Antibody Fv variants against RaiA from Nitrospirales

The target was the ribosome-associated translation inhibitor RaiA, possibly a single domain of it: MDEQSLDVKIESRNVGMTPRWKAEIGRRTEALQTDTIRIIHARVTLTKNAHHKKGADNAEALVVVTLPRRRTVTARKESKTFEEAIRSAFQAIEHELEKIEEKRLARNAKAIAKKTEKAMLLTAV

The starting binder was an antibody Fv: VH: EVQLVQSGAEVKKPGASVKVSCKASGYTSSSDFVYWVRQAPGQGLEWIGEIFTKNGKTNFNEKFKSRATLTVDTSTSTAYLELSSLRSEDTAVYYCARYSDEIYWGQGTLVTVSS VL: DIQMTQSPSSLSASVGDRVTITCKASQNIDSNLAWFQQKPGKAPKGLIYSASKLYSGVPSRFSGSGSGTDFTLTISSLQPEDFATYYCQQELTAPYTFGQGTKVEIK

Backbone model:
């Protein structure tokens, strides 16, 4: 198993890239990793979209996370500020990763139950 | 709490190189940026450059780009600034800085360049 | 590069005074401006980010305002511990340049 550090790419379009945004993205990306969830690569893109409507949410954060076996999880959020767009996008990624882990744990529990039932039947004879 | 501890003061002759270290301790993400800033005696702050600790990508103030090298050692949580072809006007206190929920600064490293 | 110009370069004030420092950017930086405080022999300390937001633990007598090119740091009632040099820094794009500093001294 490769224990190398997470590969993170951070970029922006039509907007600068402030030190605080970069630091927050780094911290939130690192926090996505758990004992059971390993991330190979993360790409975060901040975009200032052109909108004609006053008060429109034009700060976009796109987060693309690559898991083992080429699976990806993506979230795109727009808000009035980049701080909120970043927070919202990472929260959406976290929720998707939790769903993936919950399904994996449910399958494992079901498989264990089936093995236990089979073992009980074999020893009852 | 994040704490940045820099290497000790250096005295160099013109034309030499200096390498300043900045070790992070406490809770620190390995996926962040390290800034380097200097301050000549009695002068203001000057941004030198930055390095992203995760992939080693750097950006420099063009003033320093030909003479400055930024590196990181992720196994020791230590960032380095190397400045070559030193001149007397490079005499300054050199700071590293990192962002988290606040901005954290190292204590500074005085580099004196004199003949 | 984006140049940052502070004024005044220095000022003298008494405890309790209202102090105002300005910072002008050579081009539009939206609200991407930070303010720092530095005491002699010490590293800078962050006060304000995004033009007007206080870092945790910064006294409420500090406030920041402005957007675009013109920014202001205000200390509503100067305290003895506020005698220091103050720097603005644009945080829009590298190189993240600083203003030249404003020294606040005891009158």
């Amino acid at each position: 198993m490769d224990e190398q550090s997470l590969d993170v790419k951070i970029e922006s379009r039509n907007v600068g890239m402030t030190p605080r945004w970069k630091a927050e993205i780094g911290r939130r990306t690192e926090a996505l990793q758990t004992d059971t969830i390993r991330i190979i690569h993360a790409r975060v893109t901040l975009t200032k979209n052109a909108h004609h409507k006053k008060g429109a949410d034009n700060a976009e954060a796109l987060v693309v996370v690559t898991l083992p076996r080429r699976r990806t999880v993506t979230a795109r959020k727009e808000s009035k500020t980049f701080e909120e767009a970043i927070r919202s996008a990472f929260q959406a990624i976290e929720h998707e990763l939790e769903k993936i882990e919950e399904k994996r744990l449910a399958r494992n529990a079901k498989a264990i139950a089936k093995k236990t039932e089979k073992a009980m039947l074999l020893t009852a004879v | 709490e994040v704490q940045l501890v820099q290497s000790g003061a250096e005295v160099k002759k013109p034309g030499a190189s200096v390498k300043v270290s900045c070790k992070a301790s406490g809770y620190t993400s390995s996926s962040d940026f390290v800034y380097w800033v200097r301050q000549a005696p009695g002068q203001g702050l000057e941004w030198i450059g930055e390095i992203f600790t995760k992939n080693g990508k750097t950006n420099f103030n063009e003033k320093f780009k030909s003479r400055a090298t930024l590196t990181v050692d992720t196994s020791t949580s230590t960032a380095y600034l190397e400045l070559s072809s030193l001149r007397s006007e490079d005499t300054a206190v050199y700071y590293c800085a990192r962002y988290s929920d606040e901005i954290y600064w190292g204590q500074g490293t005085l580099v004196t360049v004199s003949s | 590069d984006i140049q940052m110009t502070q004024s005044p370069s220095s000022l003298s004030a008494s405890v309790g005074d209202r102090v105002t420092i300005t910072c002008k950017a050579s081009q539009n930086i939206d609200s991407n401006l930070a303010w720092f405080q530095q005491k002699p022999g010490k590293a800078p300390k962050g006060l304000i980010y995004s033009a007007s937001k206080l870092y945790s633990g910064v006294p409420s007598r500090f406030s920041g305002s402005g957007s675009g090119t013109d920014f202001t740091l205000t200390i509503s009632s100067l305290q003895p511990e506020d005698f220091a040099t103050y720097y603005c820094q644009q945080e829009l794009t590298a190189p993240y340049t600083f203003g030249q500093g404003t020294k606040v001294e005891i009158k």

The site on RaiA took in a helical stretch (Pro19 to Ala23, Gly26, Arg27 and Glu30), the loop leading into it (Gly16 to Thr18), strand residues Asp7, Val8, Ile10 and Lys48, and loop residue Leu6. Binder residues carry the prefix H: or L: for the heavy or light chain and are numbered sequentially along each chain. Residues without a prefix belong to the target.

All structures and binding effects described here were predicted, not measured. Each variant was made from the best design so far, called the reference, and compared with it. The first reference was the starting Fv, which could not be placed reliably on the target.

Carrying H:Y35M in CDR-H1, the binder was predicted to attach to the target less firmly. The mutation exchanged an aromatic ring and its hydroxyl for a flexible, nonpolar chain. Neither version had a reliable pose, so no particular contact could account for the decline. H:Tyr35 was kept.

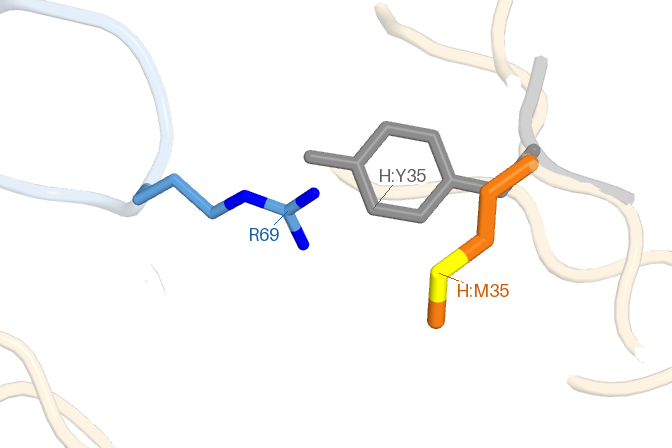
H:Y35M near target Arg69, with the old binder laid onto the new pose; close-ups show the old side chain in gray, the new one in orange and target residues in blue. Each close-up shows one of several predicted models, with close polar atoms joined by dashes; the text follows the consensus of the predictions, so the two can differ.

Engineered into the reference, the L:Y96W mutation in CDR-L3 loosened predicted binding. Tryptophan kept the position aromatic but added bulk and removed the tyrosine hydroxyl. Either change might have mattered, and with the placement uncertain before and after, the two could not be told apart. The tyrosine stayed.

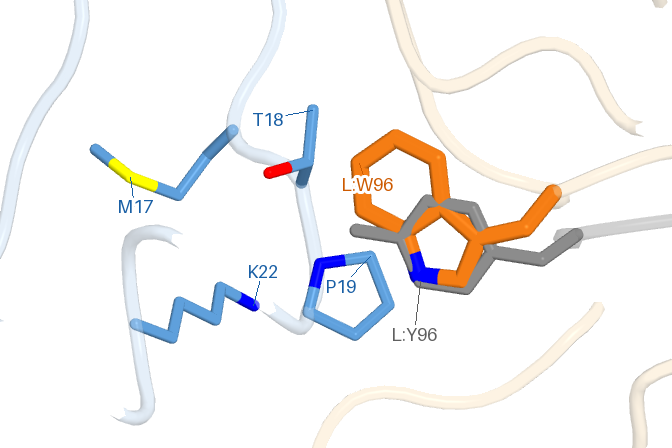
L:Y96W with target Met17, Thr18, Pro19 and Lys22.

As a result of H:S29L in CDR-H1, computed affinity toward the target was lost. A small polar side chain became a larger hydrophobic one, a change that generally pays when there is a nonpolar surface to bury it against. The pose remained unsettled and offered no evidence of such a partner. The mutation was dropped.

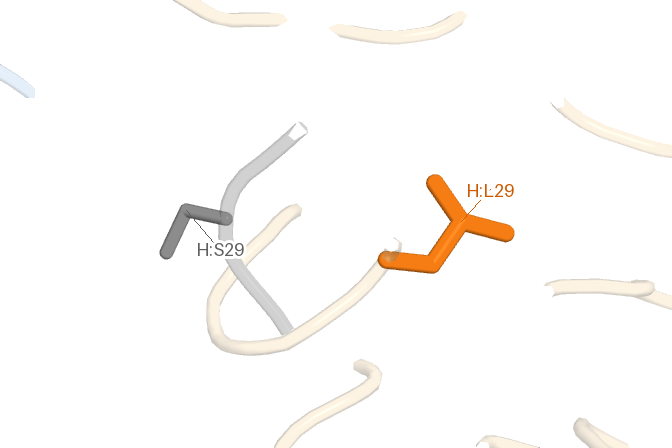
H:S29L, with the old binder laid onto the new pose and no target residue near enough to draw.

With mutant H:Y35W, predicted target binding was diminished. Again there were no trustworthy contacts to compare. Since both methionine and tryptophan fell short of tyrosine here, neither hydrophobicity nor aromatic character alone appeared to be enough. The reference was unchanged.

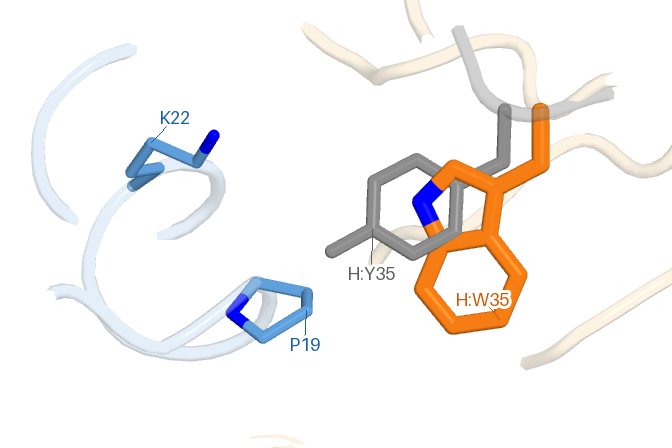
H:Y35W with target Pro19 and Lys22.

Carrying L:L92I in CDR-L3, the binder was expected to attach with about equal firmness. Isoleucine has the same size and nonpolar character as leucine but branches closer to the backbone. This conservative exchange left the placement as uncertain as before, and L:Leu92 was retained.

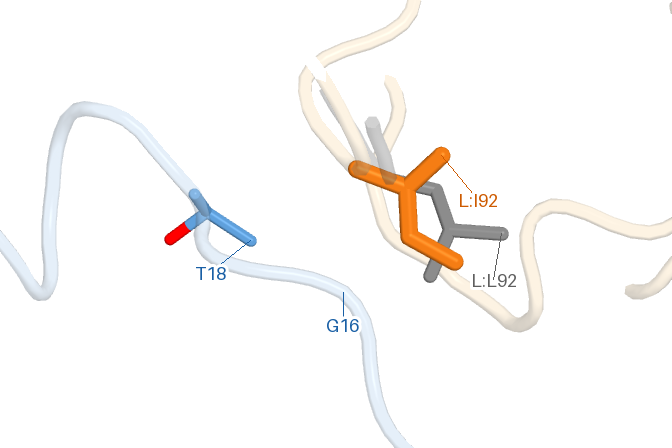
L:L92I with target Gly16 and Thr18.

Introduced into CDR-H3 of the reference, H:Y99V weakened modelled binding. Valine has much less reach and surface than tyrosine, and its side chain cannot form hydrogen bonds. Losing the ring may have removed useful packing, though neither design was positioned well enough to show it. H:Tyr99 stayed.

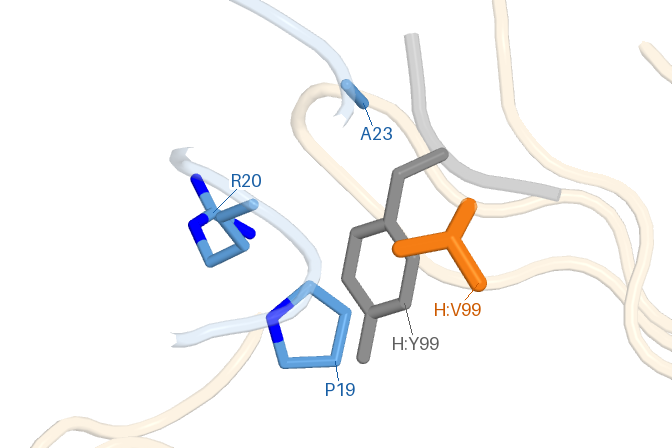
H:Y99V with target Pro19, Arg20 and Ala23.

As a result of H:S29R, predicted affinity toward the target was gained. Where the serine version had no dependable placement, this variant settled onto the site, with H:Arg29 close to Arg27. Two positive charges would ordinarily repel, so that contact did not readily explain the improvement. Arginines can stack their flat guanidinium groups, which might have been an option unavailable to serine or leucine, but this was only a possibility. The variant became the reference.

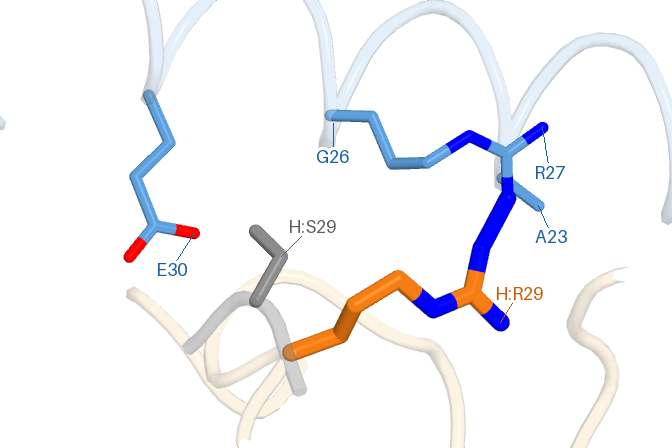
H:S29R with target Ala23, Gly26, Arg27 and Glu30.

With mutant H:Y35L, computed target binding was greatly diminished. In the reference, H:Tyr35 rested against Pro19, and with leucine in its place the Fv no longer had a reliable pose. Aromatic faces pair well with proline rings, a contact that leucine and methionine cannot reproduce. The earlier result with tryptophan suggested that the size of the ring or its hydroxyl also mattered. Tyrosine was kept.

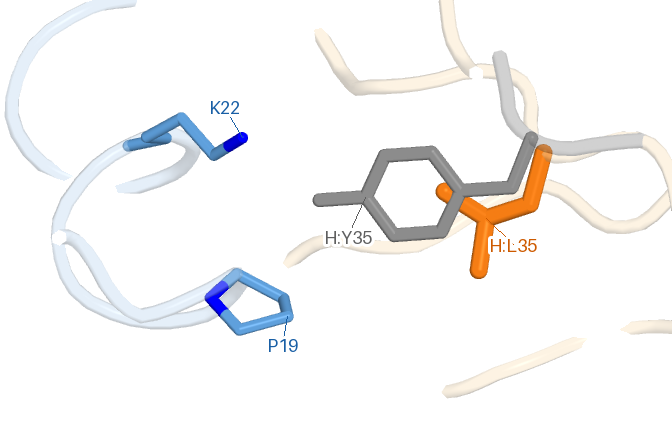
H:Y35L with target Pro19 and Lys22, the variant laid onto the earlier design's pose.

Carrying L:E91S in CDR-L3, the binder was predicted to attach far less firmly. L:Glu91 had done two jobs, lying against Pro19 and forming a salt bridge with Arg20. After the mutation, the placement became uncertain. Serine is both short and neutral, so it probably could do neither job, and this variant did not separate the value of length from that of charge. The glutamate remained.

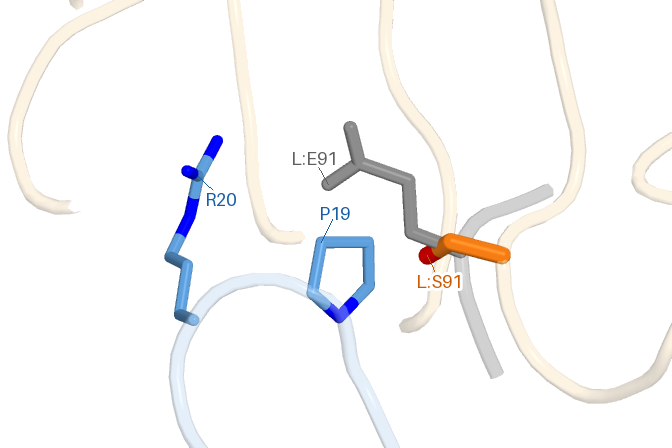
L:E91S with target Pro19 and Arg20, the variant laid onto the earlier design's pose.

Engineered into CDR-H1 of the reference, H:S31R sharply loosened predicted binding. H:Ser31 had sat against Gly26, whereas the arginine variant could not be docked with any certainty. A glycine lets a partner approach a helix very closely, and a long side chain probably did not fit that close approach. Extra positive charge near Arg27 may have added to the cost. The mutation was discarded.

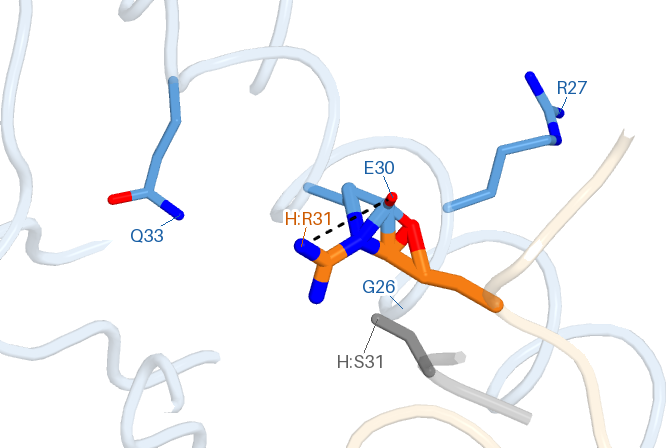
H:S31R with target Gly26, Arg27, Glu30 and Gln33.

As a result of H:Y27W in CDR-H1, modelled affinity rose. Neither the tyrosine nor the tryptophan touched the target consistently, and elsewhere H:Phe52 lost its contact with Ile10. The contacts therefore did not explain the gain. The larger ring might have supported the shape of the loop from within the antibody. This variant, which also carried H:S29R, became the reference.

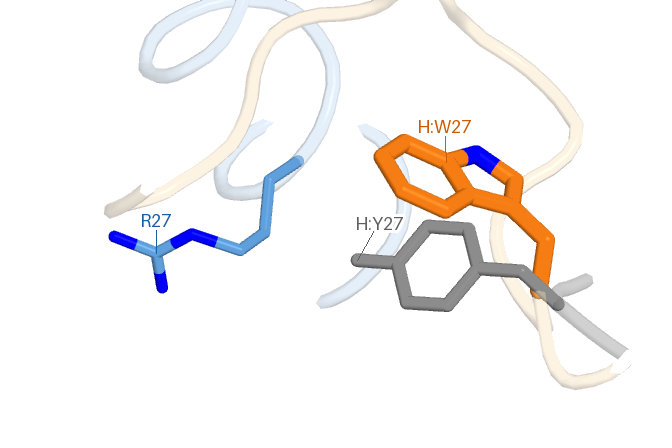
H:Y27W with target Arg27.

With mutant H:K54N in CDR-H2, predicted target binding was greatly enhanced. H:Lys54 had formed a salt bridge with Glu30. H:Asn54 gave that up, instead hydrogen bonding to the backbone of Leu6 and Val8 and fitting against Val8, while H:Phe52 regained its contact with Ile10. A short amide can both donate and accept hydrogen bonds, which suits exposed backbone along a strand. Those bonds probably fixed the loop more precisely than a salt bridge at the end of a flexible lysine. The mutation joined the previous two in the reference.

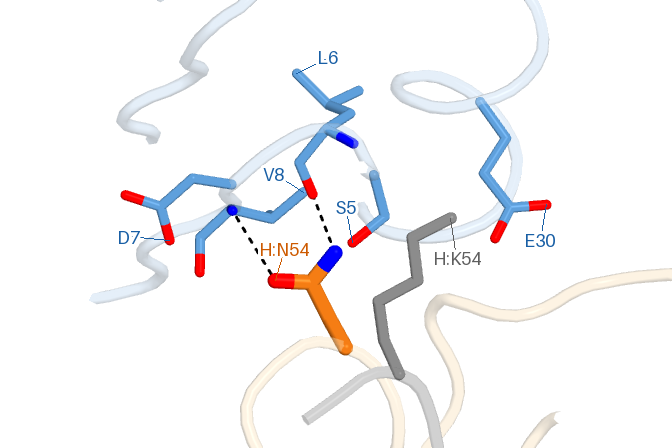
H:K54N with target Ser5, Leu6, Asp7, Val8 and Glu30.

Carrying H:S31L, the binder was expected to attach less firmly. In this reference, the backbone of H:Ser31 hydrogen bonded to Glu30. Leucine lost that bond and reached Val8, Ile10 and Lys22. Nearby, H:Ser30 gained a hydrogen bond to the Gly26 backbone and a contact with Glu30, and H:Phe33 met Pro19.

CDR-H2 gave ground, however. H:Phe52 and H:Asn54 both lost their packing against Val8, and H:Asn55 lost its hydrogen bond to the Val8 backbone. The leucine seemed to have won its contacts by displacing more useful ones. As with arginine, the likely lesson was that this position had little room, and H:Ser31 was kept.

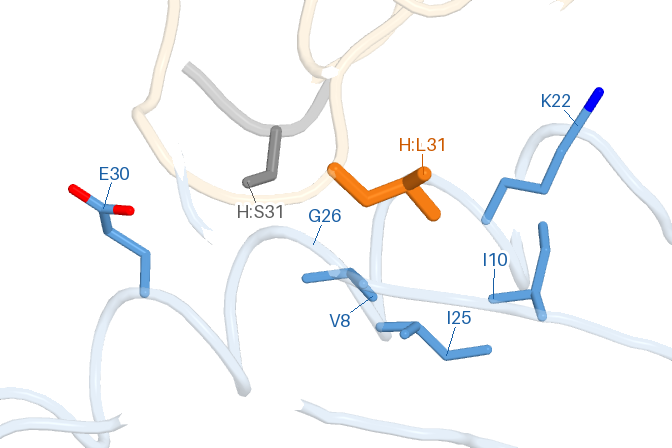
H:S31L with target Val8, Ile10, Lys22, Ile25, Gly26 and Glu30.

Engineered into CDR-H3 of the reference, H:E102D roughly preserved predicted binding. The mutation shortened an acidic side chain that had no persistent contact with the target in either form. Elsewhere, H:Asn54 picked up a contact with Asp7, and the salt bridge from L:Glu91 to Arg20, absent in this reference, reappeared. These shifts brought no clear benefit, and the mutation was not carried forward.

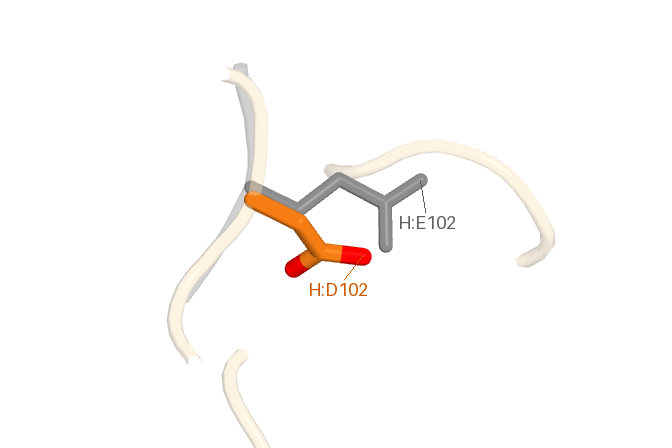
H:E102D, with no target residue near enough to draw.

As a result of H:N54Y, much of the computed affinity was lost. Asparagine had bonded to the Leu6 and Val8 backbone and nestled against Val8, while the tyrosine variant had no dependable pose. Tyrosine holds its polar group at the far end of a rigid ring, so it probably crowded the strand without replacing the short-range bonds. H:Asn54 stayed.

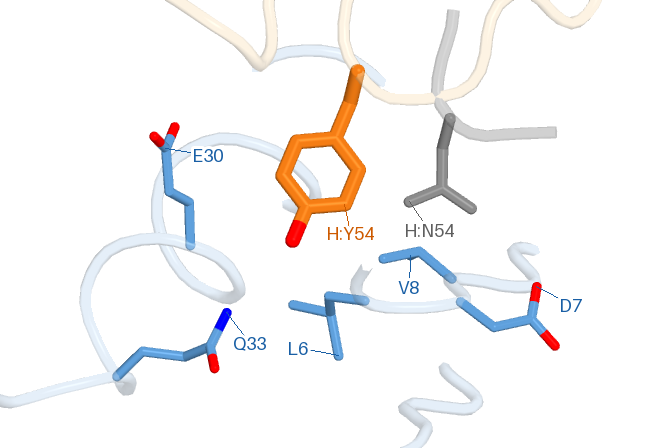
H:N54Y with target Leu6, Asp7, Val8, Glu30 and Gln33.

With mutant H:I103V in CDR-H3, predicted target binding was essentially preserved. Neither side chain engaged the target consistently, so trimming one carbon was unlikely to matter much. H:Arg29 was no longer close to Arg27, yet separating the two positive charges produced no evident gain. The reference was left as it was.

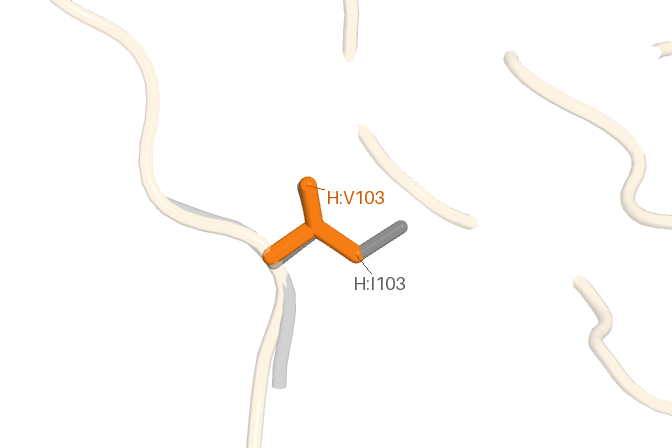
H:I103V, with no target residue near enough to draw.

Carrying H:N54H, the binder was predicted to attach much less firmly. Histidine kept the hydrogen bond to the Leu6 backbone and leaned against Ser5 and Leu6, but lost both the hydrogen bond and the packing that asparagine had made with Val8. The L:Glu91 salt bridge to Arg20 returned without making up the difference. Taken with lysine and tyrosine, this suggested that the position needed a compact group able to bond to Leu6 and Val8 at once. Asparagine was retained.

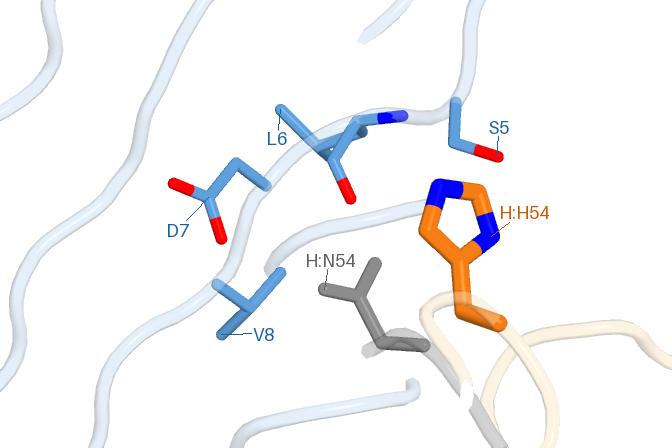
H:N54H with target Ser5, Leu6, Asp7 and Val8.

The best design overall carried H:Y27W, H:S29R and H:K54N. It had a confidently modelled interface and was predicted to bind far better than the starting Fv. Its sequence was: VH: EVQLVQSGAEVKKPGASVKVSCKASGWTRSSDFVYWVRQAPGQGLEWIGEIFTNNGKTNFNEKFKSRATLTVDTSTSTAYLELSSLRSEDTAVYYCARYSDEIYWGQGTLVTVSS VL: DIQMTQSPSSLSASVGDRVTITCKASQNIDSNLAWFQQKPGKAPKGLIYSASKLYSGVPSRFSGSGSGTDFTLTISSLQPEDFATYYCQQELTAPYTFGQGTKVEIK

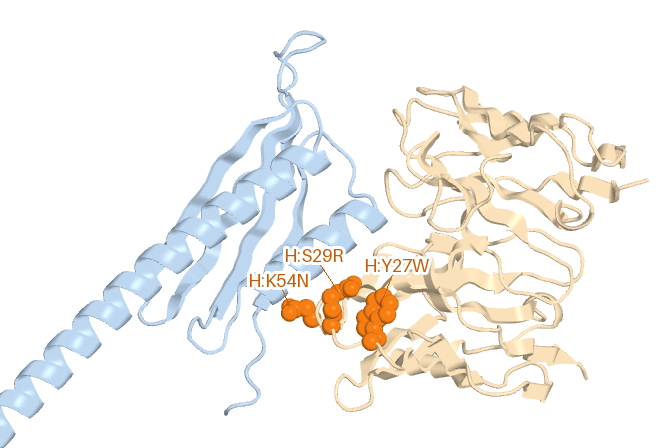
The whole final complex, with the target in pale blue, the binder in pale orange and the side chains that differ from the start as orange spheres.

The predictions favored a binder that held both the start of the helix and the neighboring strand. Pro19 was surrounded by H:Tyr35, H:Tyr99, L:Glu91 and L:Tyr96, and every replacement tried at these positions lowered predicted binding, although the variants at H:99 and L:96 lacked reliable poses. Tyrosines and a long acidic side chain were the preferred set. L:Tyr96 also hydrogen bonded to Lys22 and the Met17 backbone, and L:Leu92 touched Gly16 and paired backbone to backbone with Met17. Lys22 met an acid, H:Glu50, and a ring, H:Phe33, while L:Asn32 lay against Thr18 and framework L:Tyr49 against Arg20, though these four binder positions were not varied.

Along the strand, the models favored a short amide at H:54 for the Leu6 and Val8 backbone, supported by H:Asn55 bonding to Val8 and H:Phe52 covering Val8 and Ile10. In CDR-H1 they favored a small residue at H:31, whose backbone joined that of H:Ser30 in bonding to Glu30. Arginine at H:29, lying against Arg27, and tryptophan at H:27 were also preferred, for reasons that remained unclear. Conservative changes at H:102 and H:103 made little difference. The predictions argued against bulk at H:31, rings or lysine at H:54, disturbing the cluster around Pro19, and accepting new contacts at the expense of the hold on Val8.